How can a small helical protein cover exposed hydrophobic side chains while also satisfying the charges and backbone groups between them? That is the problem posed by this site on the ATP-dependent Clp protease adapter protein ClpS.

Target sequence: MTTPAEVESTQAEPEEAATEERPWVTIVWNDPVNLMSYVTYVLQKIFGYSKEHATKLMLDVHNKGRAVVSSGSKEKVEGDVAKLHAAGLWATMQHDS

Starting minibinder, 84 residues: SELDRAQEEAAARYLVLQRILFRLRGKDLRELRRALHRIDAEYFEAEETAESVEDLIRRIRELNARMDEVRARMEAALAAQEAQ

Computed backbone of the complex, before any changes:
Amino acid sequence: MTTPAEVESTQAEPEEAATEERPWVTIVWNDPVNLMSYVTYVLQKIFGYSKEHATKLMLDVHNKGRAVVSSGSKEKVEGDVAKLHAAGLWATMQHDS
Amino acid sequence: SELDRAQEEAAARYLVLQRILFRLRGKDLRELRRALHRIDAEYFEAEETAESVEDLIRRIRELNARMDEVRARMEAALAAQEAQ
């Protein structure tokens, strides 16, 4: 018999609940000098997308003027935008709904 | 791989052409952008229609050579603009 004292432990790590804010999105914009084949290549290299998926996104950029190419936390999307800029693409981020 | 290298060489050429293209004006910009877009269409088509990896490499190298020709035209046009 014994009731071990219930040692309350509230030293949990900071909460990382990913619930309070909508994700951020990375947008690639059509640029008069962008090559369709290059955009497809970059999306595969940066994001590891299949050729089919990268082609669909590239066609959205070409035909609709822009595409959402990734989403996630602000930090993730900031990194994605930086990689796209280094590859010479016109990219922005915004907080999505 | 030899395909990876050909694709990297194409990407490097594109970046150079992009930087020059942003400095061009007027009809030179329109004409040379159109020439670059024709090359792009053929690059995209080559990836969809090549019969083998060797065929794709050959087509990419031909397109790289054409990008070199477009670059020479762009540089000449830019030099003419800056001489004014």

The target offers a loop from D31 to L35, helical residues including M36, S37, Y38 and Y41, and a neighbouring patch from A86 to G88. The binder faces them with two helices. All structures and binding effects here come from computation, not measurement.

Round 1. On the binder's second helix, F44 rests against target M58 and E47 grazes target K51. Will the target be bound less tightly after F44Y/E47Y?

Result: Yes, less tightly, by prediction. The variant has no reliable pose, so contacts cannot explain the loss. The start remains the running best.

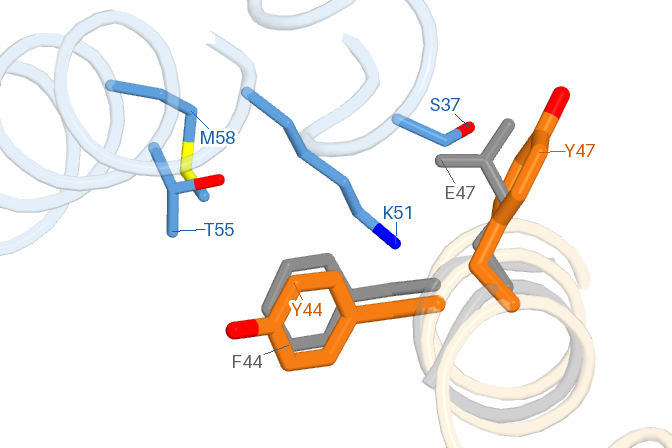
F44Y/E47Y is overlaid on the earlier pose, with old side chains gray, new ones orange, and target S37, K51, T55 and M58 blue. The close-ups each come from a single predicted structure, whose polar contacts are dashed; the text follows the consensus of the predictions, so the two can differ.

Round 2. Binder Q18, on the first helix, touches target V33 and hydrogen-bonds to the target backbone at G88. Would you expect Q18G/E47Y to help this binder engage the target?

Result: No, it should hinder engagement. The pose is uncertain. Glycine may cost both contacts and helix stability, but its effect is not separated from that of E47Y.

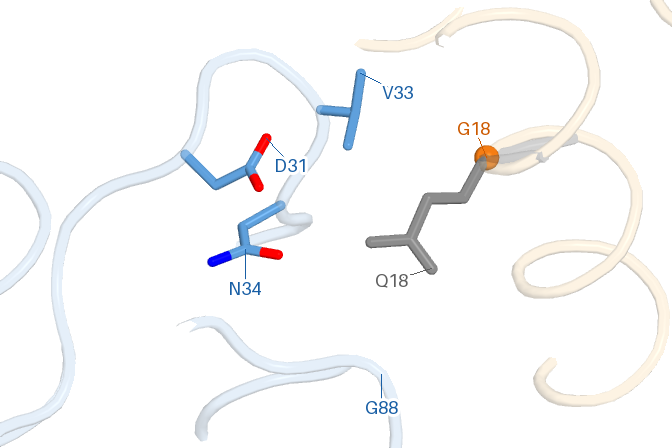
Q18G is overlaid on the earlier pose near target D31, V33, N34 and G88.

Round 3. Binder F22, on the first helix, lies against target V33. What is the expected binding outcome of F22R?

Result: Probably greatly improved binding, and this becomes the running best. R22 keeps the V33 contact, forms a salt bridge with target D31 and hydrogen-bonds to the G88 backbone. Arginine likely suits this spot by combining a hydrocarbon stem with a charged tip. Binder Q18 trades its bond with G88 for one with the target's L35 backbone, and now also touches target N34 and Y38.

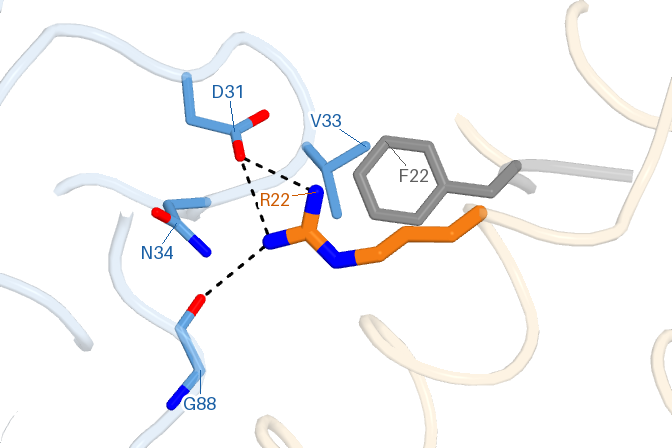
F22R is shown with target D31, V33, N34 and G88.

Round 4. On the first helix, binder E8 skims target Y41 and K45, while A11 nestles against target Y38 and Y41. Will the target be bound less tightly after E8M/A11F?

Result: Yes, predicted binding is far weaker. No dependable pose emerges. Phenylalanine may crowd the tyrosines, though losing the glutamate could also matter.

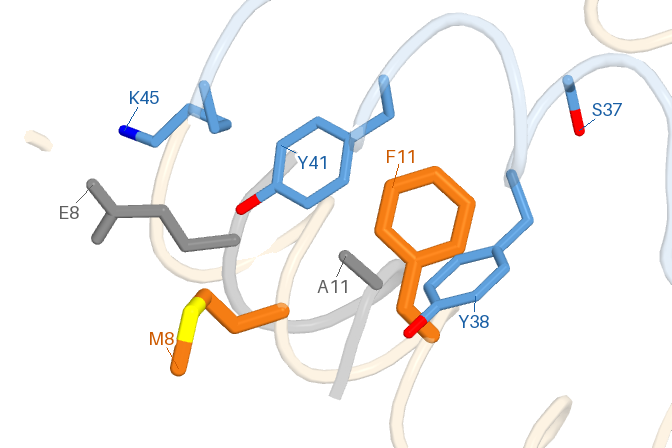
E8M/A11F is shown with target S37, Y38, Y41 and K45.

Round 5. Binder Q7, on the first helix, brushes target Y41, and L36, on the second, meets target L35. Would you expect Q7M/L36V to help engagement?

Result: No, it should hinder engagement severely. M7 lies against Y41 and V36 still meets L35. Binder H37 gains a bond to the target's P32 backbone, but binder Y14 and Q18 lose theirs to target S37 and L35. The shorter, branched valine may shift how the helices sit.

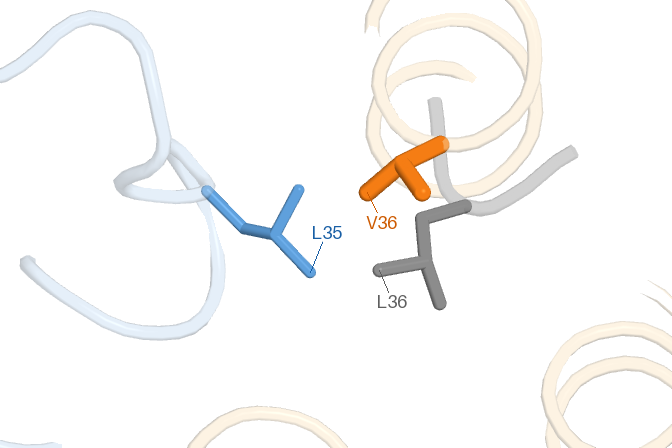
L36V is shown with target L35.

Round 6. Binder D40, on the second helix, touches target L35 and hydrogen-bonds to the target's S37 side chain and M36 and S37 backbone. What is the expected binding outcome of D40N?

Result: Probably greatly diminished binding, with no trustworthy pose. M36 and S37 begin a target helix, where exposed backbone NH groups favor a negative charge. Neutral asparagine is presumably a poor substitute despite its similar shape.

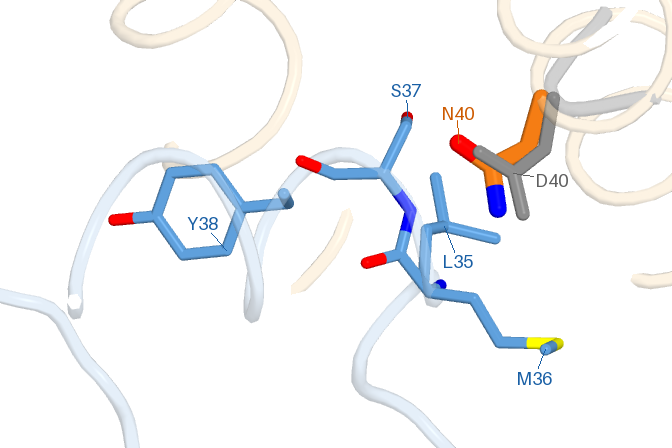
D40N is overlaid on the earlier pose near target L35, M36, S37 and Y38.

Round 7. Binder Q18 contacts target V33, N34 and Y38 and bonds to the backbone of target L35, a residue that binder L36 also touches. Will the target be bound less tightly after Q18S/L36V?

Result: Yes, far less tightly in the model. V36 keeps its contact, but S18 retains only V33. Serine seems too short to reach the backbone, although valine may share the blame.

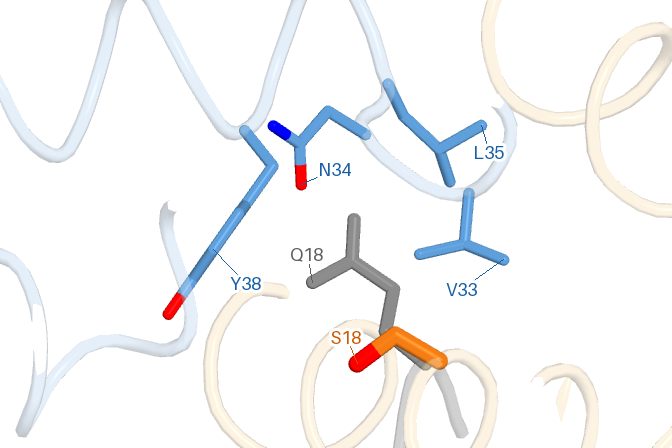
Q18S is shown with target V33, N34, L35 and Y38.

Round 8. Binder Q7 makes only glancing contact with target Y41. Would you expect Q7I to help this binder engage the target?

Result: No, predicted engagement seems unaffected. I7 settles against Y41 and binder E8 gains a salt bridge with target K45, but these contacts apparently add little. The replacement is not kept.

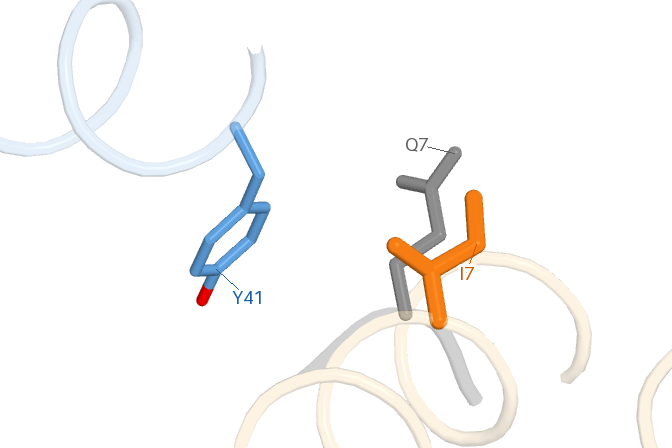
Q7I is shown with target Y41.

Round 9. Binder Q7 sits beside target Y41, while R22 engages target D31, V33 and G88. What is the expected binding outcome of Q7G/R22K?

Result: Probably greatly diminished binding, and the pose is unresolved. Lysine keeps the charge but may not span D31 and G88 as arginine's branched tip does. Glycine may also loosen the helix.

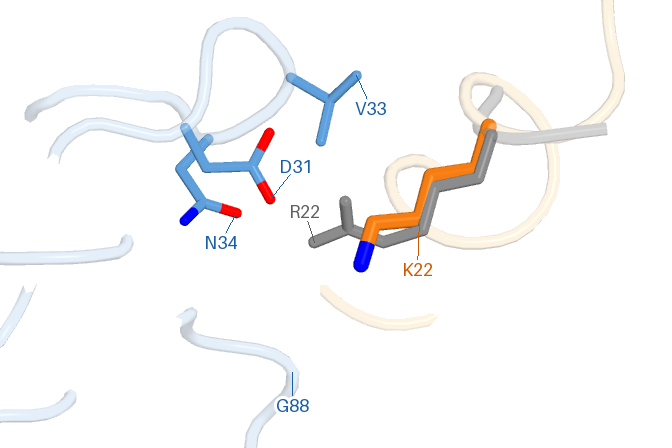
R22K is shown with target D31, V33, N34 and G88.

Round 10. Binder D40 hydrogen-bonds to target M36 and S37. Will the target be bound less tightly after D40A?

Result: Yes, much weaker binding is predicted, without a reliable pose. Alanine's side chain cannot make these bonds. Together with D40N, this suggests that the carboxylate itself matters.

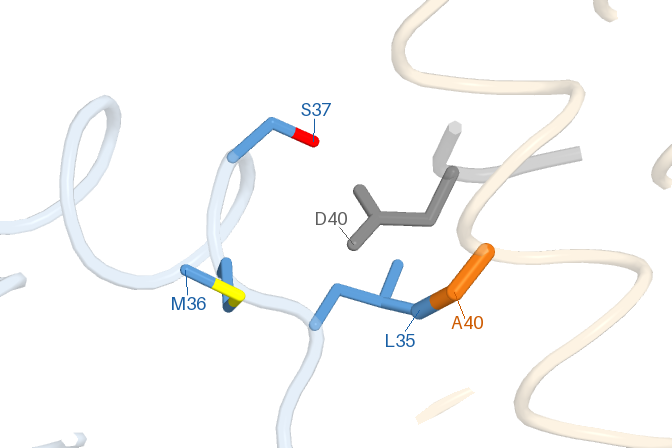
D40A is shown with target L35, M36 and S37.

Round 11. On the second helix, binder H37 now leans on target L35, and F44 covers target M36, S37 and M58. Would you expect H37I/F44L to help engagement?

Result: Yes, it should help, and both replacements join the running best. I37 only grazes L35, L44 rests on S37, and binder E8 pairs with target K45. These contacts do not readily explain the gain, and neither replacement can be credited alone.

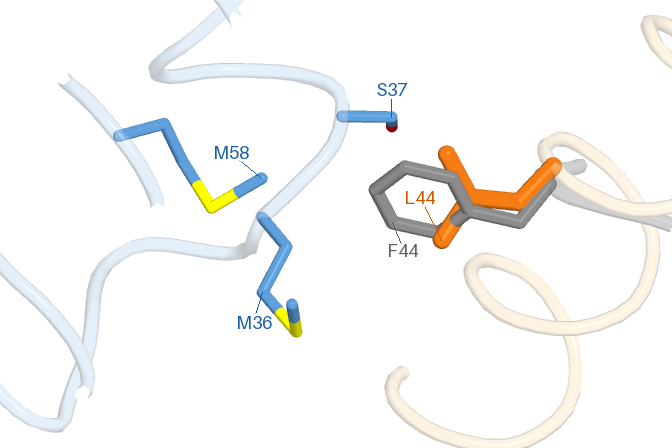
F44L is shown with target M36, S37 and M58.

Round 12. Binder L21, on the first helix, touches target V33, while D40 caps the target helix at M36 and S37. What is the expected binding outcome of L21I/D40L?

Result: Probably greatly diminished binding. The variant cannot be placed with confidence. Losing the carboxylate is the likely cause, as with D40N and D40A, while the effect of L21I remains unknown.

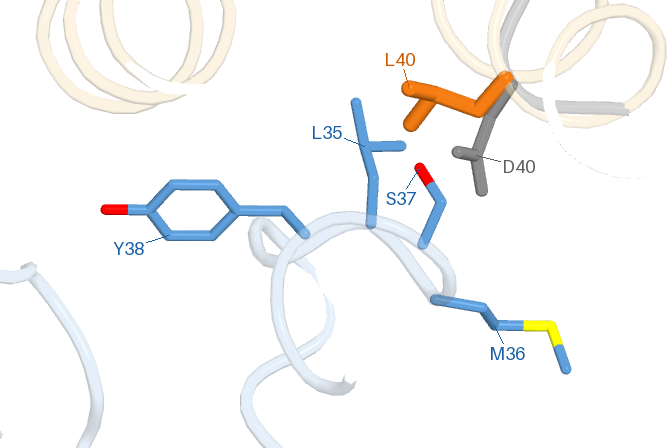
D40L is overlaid on the earlier pose near target L35, M36, S37 and Y38.

Round 13. Binder Q7 still just reaches target Y41. Will the target be bound less tightly after Q7M?

Result: No, about equally tightly by prediction, so the running best stands. M7 lies against Y41, as isoleucine does, without evident benefit. This points toward L36V as the problem in round 5, although the surrounding design differs.

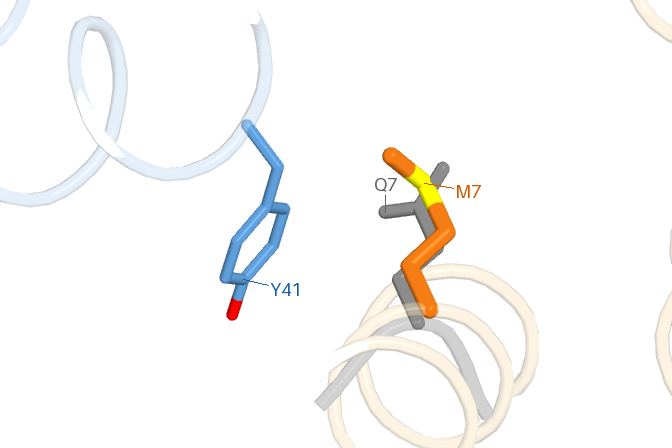
Q7M is shown with target Y41.

Round 14. Binder Q18 fits among target V33, N34 and Y38, bonded to the L35 backbone. Would you expect Q18K to help this binder engage the target?

Result: No, it should hinder engagement severely. K18 gives up the L35 bond, forming a salt bridge with target D31 and hydrogen bonds to target N34 and G88. Binder R22 loses V33 and G88, and binder L15 loses Y38. Lysine appears to compete for partners that arginine already serves.

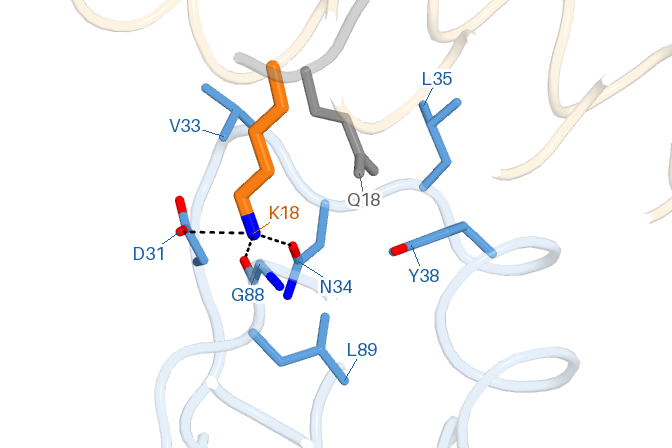
Q18K is shown with target D31, V33, N34, L35, Y38 and G88.

Round 15. Binder L15, on the first helix, rests on target Y38, while L29, on the second, has no lasting target contact. What is the expected binding outcome of L15W/L29Y?

Result: Probably improved binding, and both replacements are carried forward. W15 spans target Y38 and A87 and hydrogen-bonds to the target backbone at A86. Y29 merely skims target P32 and V33, and binder E8 loses its salt bridge. Tryptophan's broad ring and NH group plausibly explain the gain, though it is not tested alone.

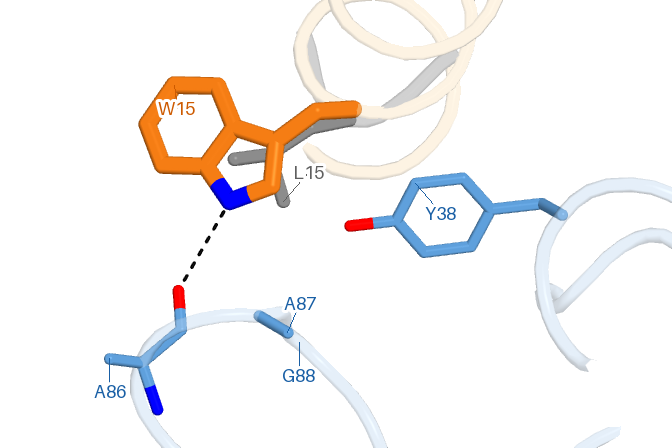
L15W is shown with target Y38, A86, A87 and G88.

Round 16. Binder A11 sits against target Y38 and Y41, and Q18 bonds to the target's L35 backbone. Will the target be bound less tightly after A11W/Q18R?

Result: Yes, computed binding is far weaker. W11 still touches both tyrosines, but R18 bonds to target N34 and G88 instead of L35. Binder R22 and W15 lose their bonds to the target backbone, and binder Y14 switches partners. R18 may compete with R22, as lysine seems to, and W11 may add crowding.

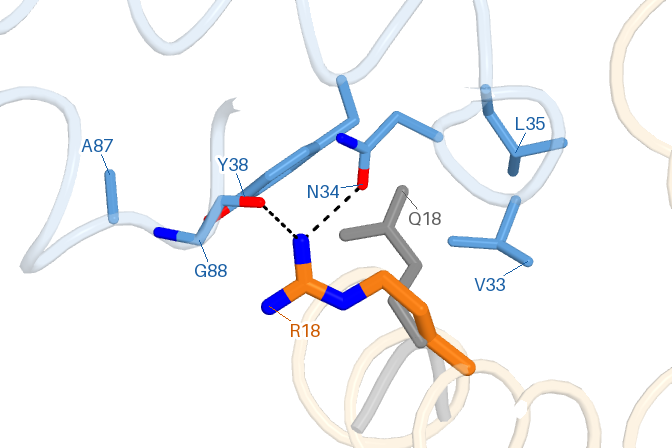
Q18R is shown with target V33, N34, L35, Y38, A87 and G88.

The best design overall comes from round 15. It carries L15W/F22R/L29Y/H37I/F44L and is predicted to bind far better than the start, with a confidently modelled interface.

Final sequence: SELDRAQEEAAARYWVLQRILRRLRGKDYRELRRALIRIDAEYLEAEETAESVEDLIRRIRELNARMDEVRARMEAALAAQEAQ

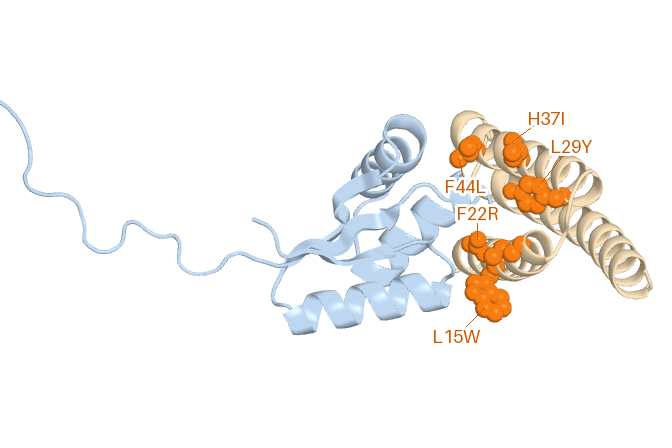
The final complex shows the target in pale blue and the binder in pale orange, with side chains that differ from the start as orange spheres.

The predictions favor a binder that pairs with this target's exposed backbone. That means arginine at binder position 22 for target D31 and G88, glutamine at 18 for target L35, and aspartate at 40 for target M36 and S37. Around these, binder A11, Y14, L21 and L36 cover target V33, L35, Y38 and Y41. Tryptophan at 15 with tyrosine at 29, and isoleucine at 37 with leucine at 44, are favored as pairs.

The predictions disfavor a neutral residue at binder position 40 and a positive one at 18. Less certainly, since the replacements come in pairs, they disfavor short side chains at 18, bulky rings at 11, lysine at 22, valine at 36 and tyrosine at 47. Extra hydrophobic contact at 7 brings no expected gain.